Mutating a minibinder against L-dopachrome isomerase

The target, L-dopachrome isomerase from Alphaproteobacteria (possibly one domain of it): MPYLTVYTNVEAEDMTRLSELAAELTAKVLHKPVSYVVTNFIYNEAMAFGGKAQNKGALVELKSIGLGDKDKFVAEITAFLSEKLQISNTQNIAIALTDAPAPYTACAGRTFG

The starting binder, 89 residues long: SSPEERAYRLVVRMALRWAKVRPGGKLEAEELDMVIYNGVSIVRNEQGLSDEEFDAIVASFRRRLEDVRAPELERILAEYERREAEELA

This is the structural model for those sequences.
């Protein structure tokens, strides 16, 4: 059950579409069905990157039972966000990955452990 | 034990939790699939399965578990727990 959240100070034209595209990317890289991916894009103008709010960026959080090829995910999500949000300085695309324990991961009213 | 055996134990444990609350003690197909992917994903993270190994294991577990019900899941899990307890003794 991958849970992806993207916070950005870039106002995108269609956040819903970006959420769907990111779910497809996440599913592909984690080698899991897209129907098991939950994605969330959040616009927040009050973010600072390199200590400056005028810098455009994104904060990415992925929690998943198993992370697969972490380096591939990091490279692909960074390229995706750089292109879709026009973030040229990829130092401003910060990523936190969490290998989620099954007993503390749930859907449909049940934990997986 | 092998990566596949490790993954199977994890999958059976997860499947039992979900099957016990279903009529007839059987997971719906989507639930079984989700449990299989989660269990194999844990082992992939631990031991680095290739995409081909991952897919083969998932397909194998789908066939092995598609008609299995809670009482058999309990028996399978109890056997793994018994073997583990003997190894620690």
């Amino acid at each position: 059950m991958p849970y992806l959240t993207v916070y950005t100070n870039v106002e995108a034209e269609d956040m819903t579409r970006l959420s769907e595209l990111a779910a497809e990317l996440t599913a592909k890289v984690l080698h899991k069905p897209v129907s098991y991916v939950v994605t969330n894009f959040i616009y927040n103008e009050a973010m600072a990157f390199g200590g400056k709010a005028q810098n455009k960026g994104a904060l990415v959080e992925l929690k998943s039972i198993g992370l697969g090829d972490k380096d591939k995910f990091v490279a692909e999500i960074t390229a995706f966000l750089s292109e879709k949000l026009q973030i040229s300085n990829t130092q401003n695309i910060a990523i936190a990955l969490t290998d989620a324990p099954a007993p503390y991961t749930a859907c449909a009213g049940r934990t997986f452990g | 034990s092998s990566p596949e055996e490790r993954a199977y134990r994890l999958v059976v444990r997860m499947a039992l939790r979900w099957a016990k609350v279903r009529p007839g003690g059987k997971l719906e197909a989507e639930e079984l699939d989700m449990v299989i992917y989660n269990g194999v994903s844990i082992v992939r993270n631990e031991q680095g399965l290739s995409d081909e190994e991952f897919d083969a294991i998932v397909a194998s577990f789908r066939r092995r578990l598609e008609d299995v019900r809670a009482p058999e899941l309990e028996r399978i899990l109890a056997e793994y727990e018994r073997r583990e307890a003997e190894e620690l003794a």

The binder meets the site with three helices. Helix 1 lies against the target's C-terminal loop, Cys107 to Gly113. Helix 2 runs past the target's Met1, Lys32 to Tyr36 and Ile65, and helix 3 reaches its His31.

All structures and binding outcomes here are computed predictions, and none comes from an experiment. Each mutant is made from the working design, the best so far, and replaces it only if predicted to be better.

1. Binder Val21, in helix 1, packs on the target's Arg110. What does V21E do? Prediction: Little change is expected. Glutamate still packs on Arg110 but forms no salt bridge, so bringing opposite charges together seems to add nothing here.

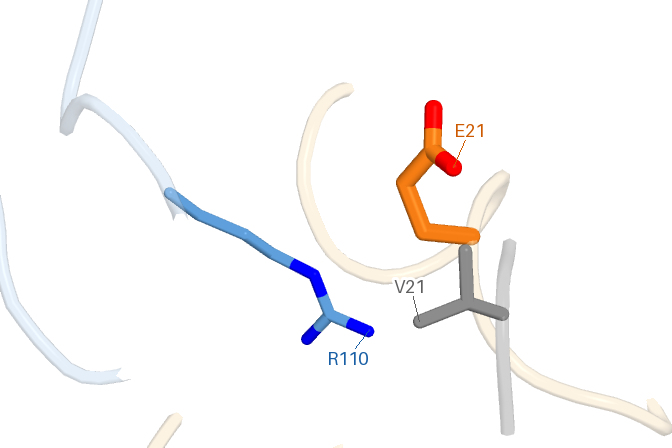
V21E beside the target's Arg110, with the old side chain gray, the new one orange and target residues blue. Here and below, any dashes link polar atoms that lie close in one sampled model; the text goes by what most predictions agree on, which may be fewer bonds.

2. In helix 2, Glu30 and Met34 hydrogen-bond through their backbones to the target's Tyr36. Met34 also packs on target Met1, Tyr36, Cys107 and Phe112, while Asn45 touches target Gly66 and hydrogen-bonds to Asp99. How does E30M/M34L/N45Y fare? Prediction: It is expected to hurt, and the binder can no longer be placed reliably. Branched leucine may fit poorly where flexible methionine sat, but any of the three mutations could be responsible.

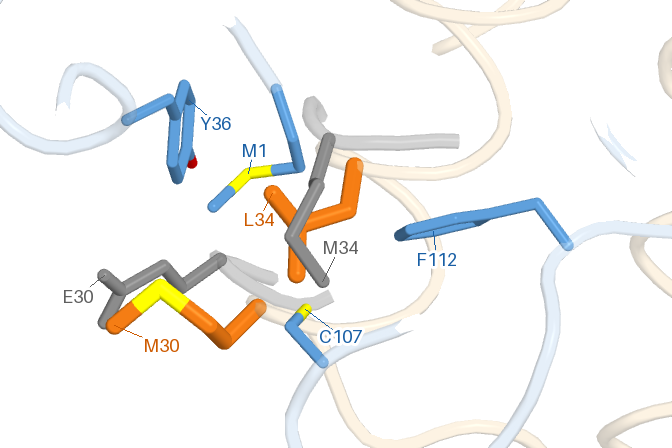
M34L and E30M with the target's Met1, Tyr36, Cys107 and Phe112.

3. Arg44, in helix 2, hydrogen-bonds to the backbone of the target's Leu30. What follows from R44A? Prediction: The effect should be negligible. Alanine makes no lasting contact, which suggests that the bond contributes little.

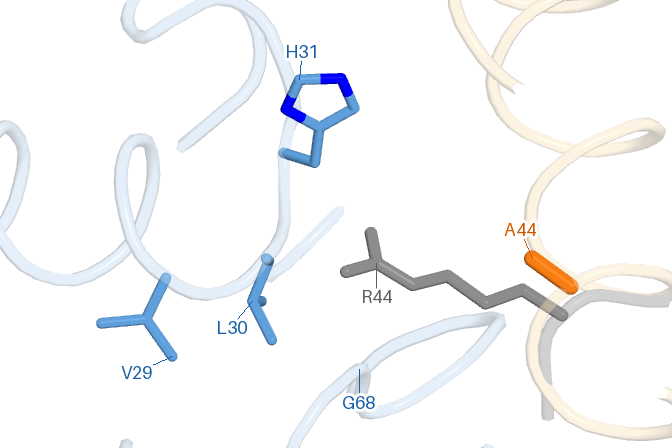
R44A with the target's Val29, Leu30, His31 and Gly68.

4. Tyr37, in helix 2, packs on the target's Lys32, Pro33 and Tyr36. What about Y37A? Prediction: It is expected neither to help nor to hurt. Alanine keeps only the Lys32 contact, while binder Met34 loses its packing on target Cys107, and Asp55 on target His31. The ring appears dispensable despite the surface it covers.

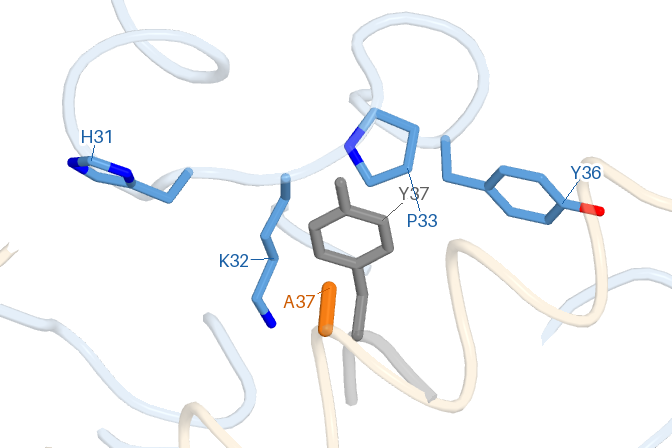
Y37A with the target's His31, Lys32, Pro33 and Tyr36.

5. Met14, in helix 1, grazes the target's Ala102 and Phe112, and Tyr37 rests on target Lys32, Pro33 and Tyr36. What does M14L/Y37F do? Prediction: The pair is expected to hurt, leaving the binder's position uncertain. Since alanine is tolerated at 37, suspicion falls on Leu14 or the combination, though no contacts settle the matter.

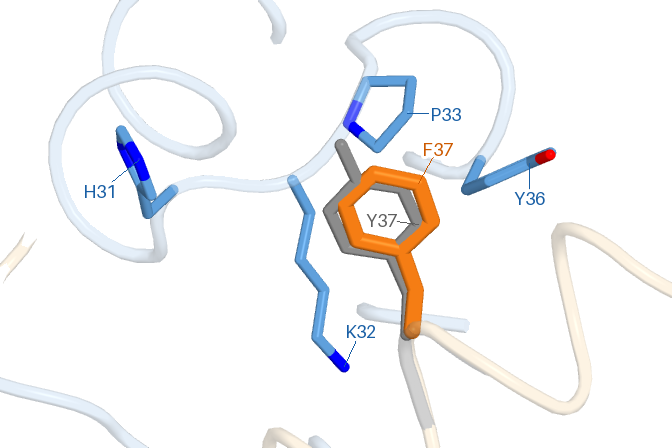
Y37F with the target's His31, Lys32, Pro33 and Tyr36.

6. Asp55, in helix 3, packs against and hydrogen-bonds to the target's His31. How does D55Y compare? Prediction: This mutation is expected to hurt, and no dependable binding arrangement emerges. A short carboxylate is a natural partner for histidine, and the bulky ring may break that pairing or crowd the spot.

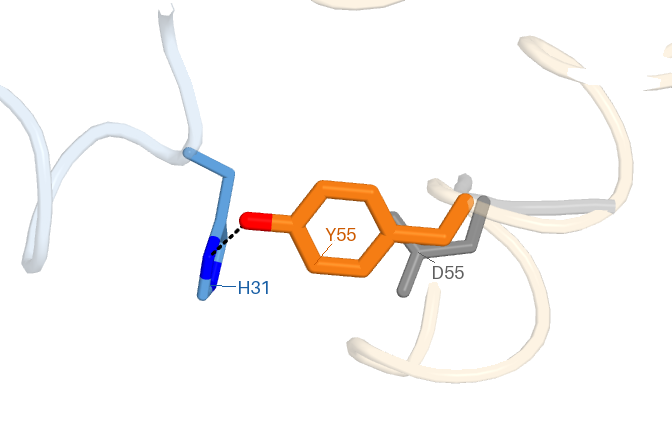
D55Y beside the target's His31.

7. Met34 sits among the target's Met1, Tyr36, Cys107 and Phe112. Ser41, also in helix 2, brushes target Lys32, Ile65 and Gly66, and Phe54, in helix 3, packs on target His31. What comes of M34F/S41Q/F54L? Prediction: Expect it to hurt badly. The model cannot settle on a complex. Larger side chains at 34 and 41 might push helix 2 away, but the three effects cannot be separated.

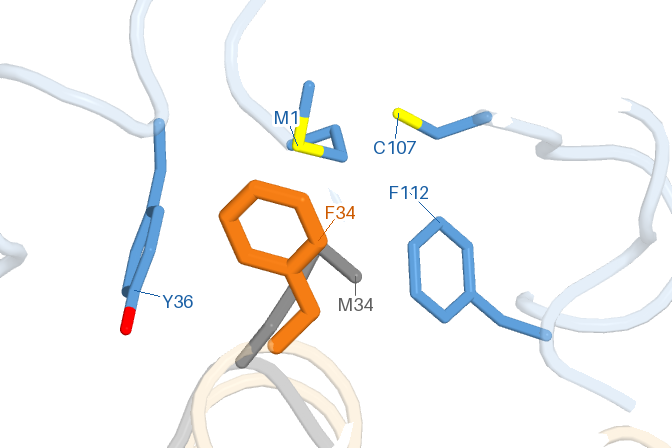
M34F with the target's Met1, Tyr36, Cys107 and Phe112.

8. Phe54 lays its ring on the target's His31. What does F54S do? Prediction: Binding is expected to stay about level. Serine hardly reaches His31, so the phenyl ring's packing seems to be worth little by itself.

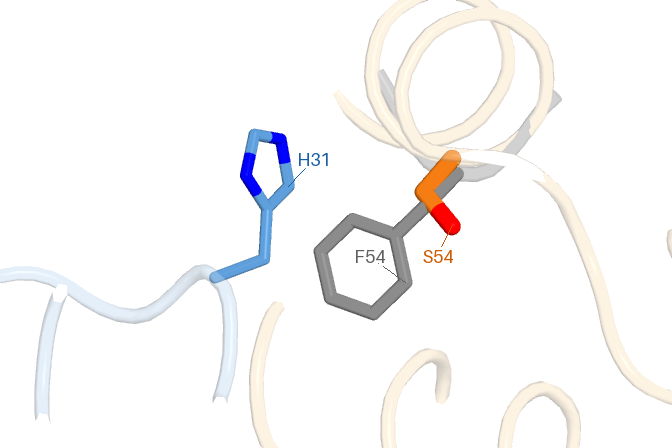
F54S beside the target's His31.

9. Arg17, in helix 1, hydrogen-bonds to the target's Thr111 and to the backbones of Thr111 and Gly113, and packs on Gly113. What is the effect of R17L? Prediction: No real difference is expected. Leucine retains only the Gly113 packing. The lost bonds may be ones that water can readily replace.

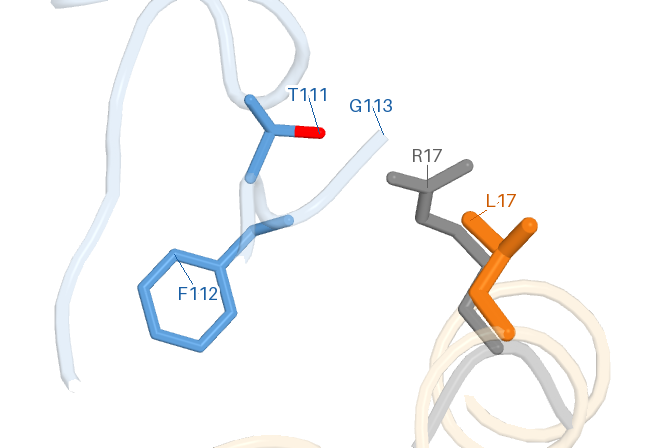
R17L with the target's Thr111, Phe112 and Gly113.

10. Starting again from Arg17 and its bonds to the target's Thr111 and Gly113, what does R17Y do? Prediction: It should leave binding much as it is. Tyrosine hydrogen-bonds to Thr111 and packs on Gly113. With charged, aliphatic and aromatic residues all comparable, this position looks permissive.

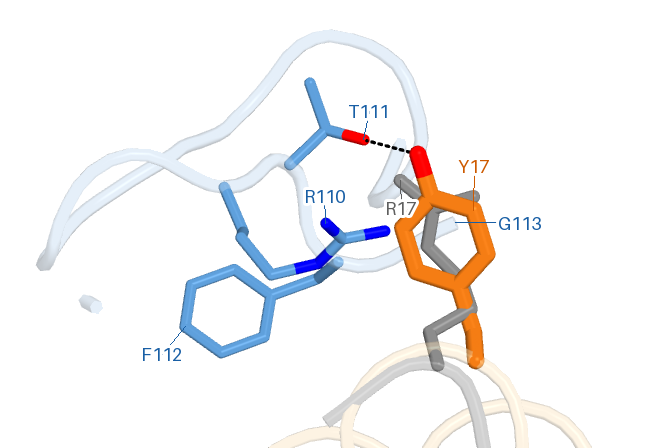
R17Y with the target's Arg110, Thr111, Phe112 and Gly113.

11. Arg13, in helix 1, has no persistent target contact, and Glu30's backbone bonds to the target's Tyr36. How does R13V/E30Y fare? Prediction: Neither gain nor loss is expected. Val13 stays clear of the target, and Tyr30 only skims target Tyr36 and Ala108. The backbone bond is gone, apparently at little cost.

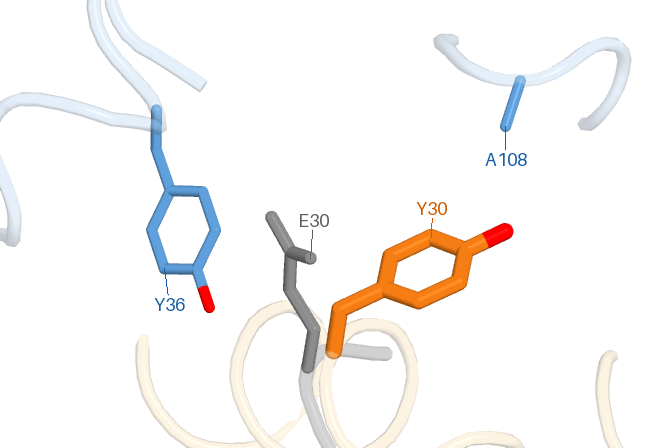
E30Y with the target's Tyr36 and Ala108.

12. Val12, in helix 1, and Leu27, in a loop, make no steady contact with the target. Asn45 touches target Gly66 and hydrogen-bonds to Asp99. What does V12S/L27P/N45E do? Prediction: It is expected to help, and becomes the working design. Glu45 forms a salt bridge with target Lys70, bonds to the backbones of Leu67 and Gly68, and packs on Gly66 and Asp99. These gains plausibly outweigh the like charge of Asp99 and binder Trp18's lost packing on target Cys107. Ser12 and Pro27 stay off the interface but could affect the fold, so Glu45 cannot take sole credit.

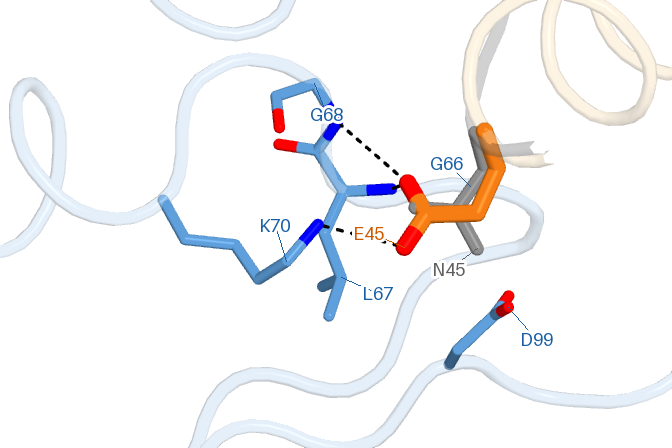
N45E with the target's Gly66, Leu67, Gly68, Lys70 and Asp99.

13. In helix 2, Asp33 hydrogen-bonds to the target's Tyr36, while Asn38 bonds to the backbone of target Met1 and packs on Ile65. What about D33G/N38A? Prediction: The pair is expected to help and is carried forward. Gly33 only grazes Tyr36, Ala38 keeps the Ile65 packing, and binder Met34 gains a backbone bond to Tyr36. Smaller residues may let the helix seat better, or spare polar groups the cost of burial. Their separate contributions are unknown.

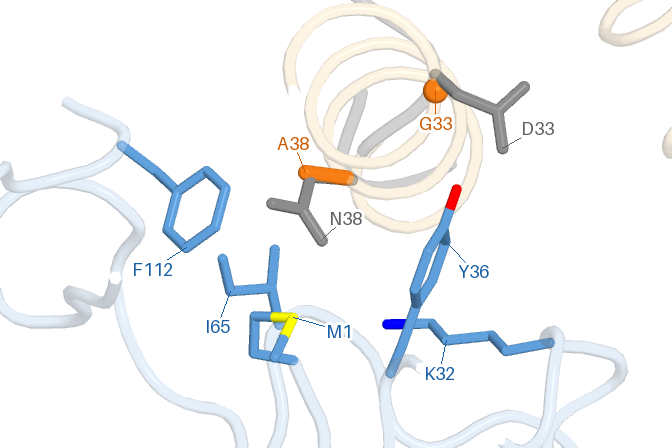
N38A and D33G with the target's Met1, Lys32, Tyr36, Ile65 and Phe112.

14. Leu10, in helix 1, makes no lasting contact with the target. What does L10I do? Prediction: Essentially no change is expected, as suits a conservative swap off the interface. Isoleucine also stays away from the target, although binder Met14 loses its packing on target Phe112.

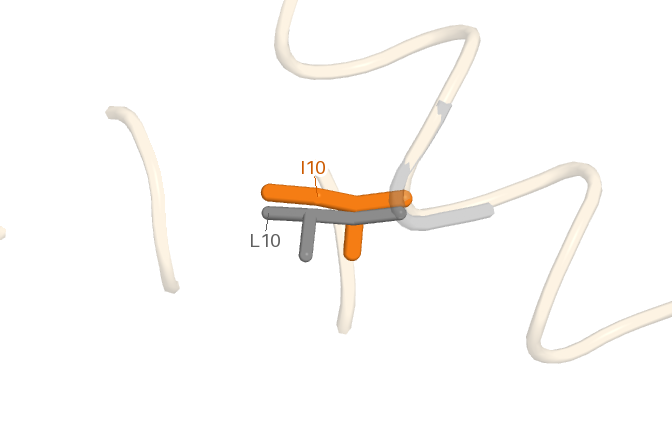
L10I, with no target residue near enough to be drawn.

15. Gly33 brushes the target's Tyr36, and Ala38 packs on target Ile65. How does G33Y/A38H compare? Prediction: It is expected to hurt. Tyr33 still scarcely touches Tyr36. His38 bonds to target Lys32 and the Met1 backbone and packs on Lys32, Ile65 and Phe112, but binder Met34 loses its packing on Met1. The added contacts may come with crowding or costly burial of histidine, though Tyr33 could share the blame.

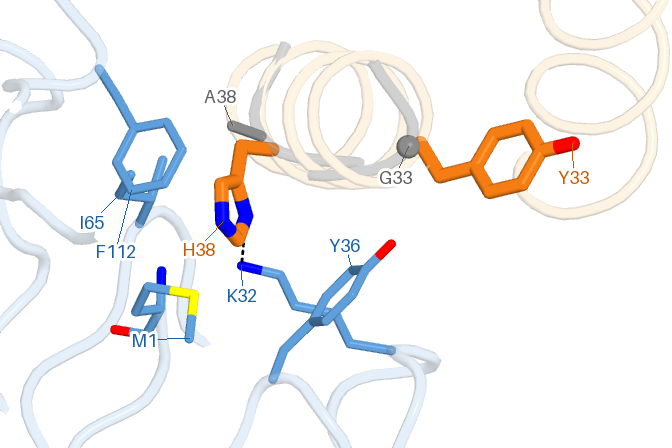
A38H and G33Y with the target's Met1, Lys32, Tyr36, Ile65 and Phe112.

16. Gly33 makes only glancing contact with the target's Tyr36. What follows from G33S? Prediction: The mutant is expected to match the working design. Serine hydrogen-bonds to Tyr36 while binder Met34 loses its backbone bond to that residue, perhaps an even trade.

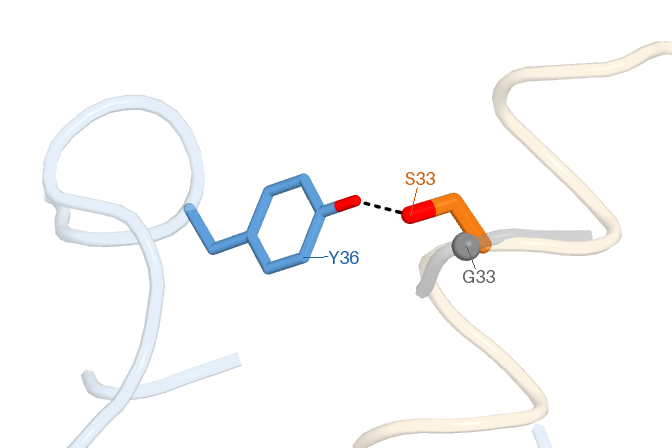
G33S beside the target's Tyr36.

17. Phe54, in helix 3, packs on the target's His31. What does F54Y do? Prediction: It is expected to help, and it is kept. Tyrosine preserves the packing and adds a hydrogen bond to the His31 backbone, although binder Glu45 loses its bond to target Gly68 and Asp55 its packing on His31. Since serine made no difference earlier, the likely advantage is a hydroxyl held far enough out to reach the backbone.

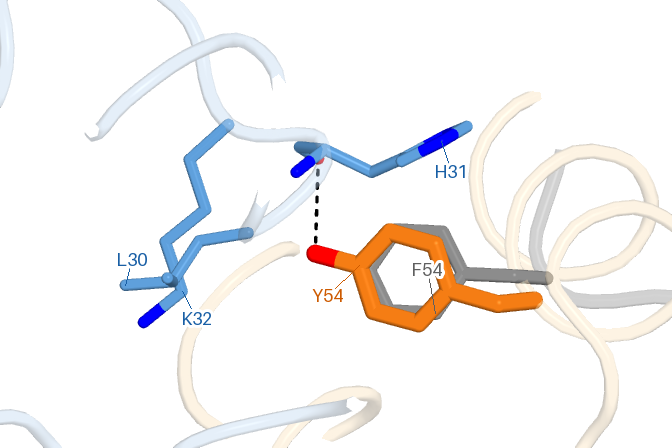
F54Y with the target's Leu30, His31 and Lys32.

The best design overall carries V12S/L27P/D33G/N38A/N45E/F54Y. It is predicted to bind far better than the starting design, and its interface is modelled with confidence.

Its sequence: SSPEERAYRLVSRMALRWAKVRPGGKPEAEELGMVIYAGVSIVREEQGLSDEEYDAIVASFRRRLEDVRAPELERILAEYERREAEELA

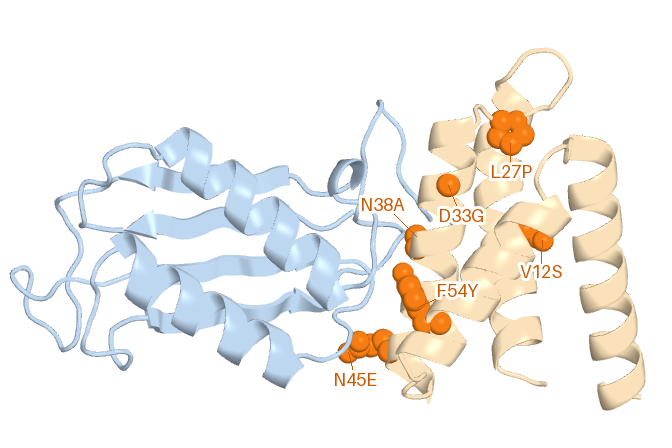
The final complex, with the target pale blue, the binder pale orange and the side chains that differ from the start as orange spheres.

What does this target want from a binder? Around its His31, the predictions favor tyrosine at binder position 54 and aspartate at 55, each supported by a single mutation, with binder Asp51 also bonding to the histidine. Near the target's Lys70 and the Leu67 backbone, they favor glutamate at 45. Along helix 2 they favor glycine or serine at 33, alanine at 38 against target Ile65, and keeping Met34 among target Met1, Tyr36, Cys107 and Phe112. The evidence for 34, 38 and 45 comes only from combined mutations.

Binder Met14 on target Phe112, Trp18 on Ala108 and Arg110, and Ile42 on Ile65 add packing, though none is mutated alone. Positions 17, 21, 37 and 44 touch the target yet tolerate the single mutations tried. The predictions argue against tyrosine at 55 and, less directly, against replacing either methionine or adding bulk at 33 and 38 together. Extra contacts alone do not ensure better predicted binding.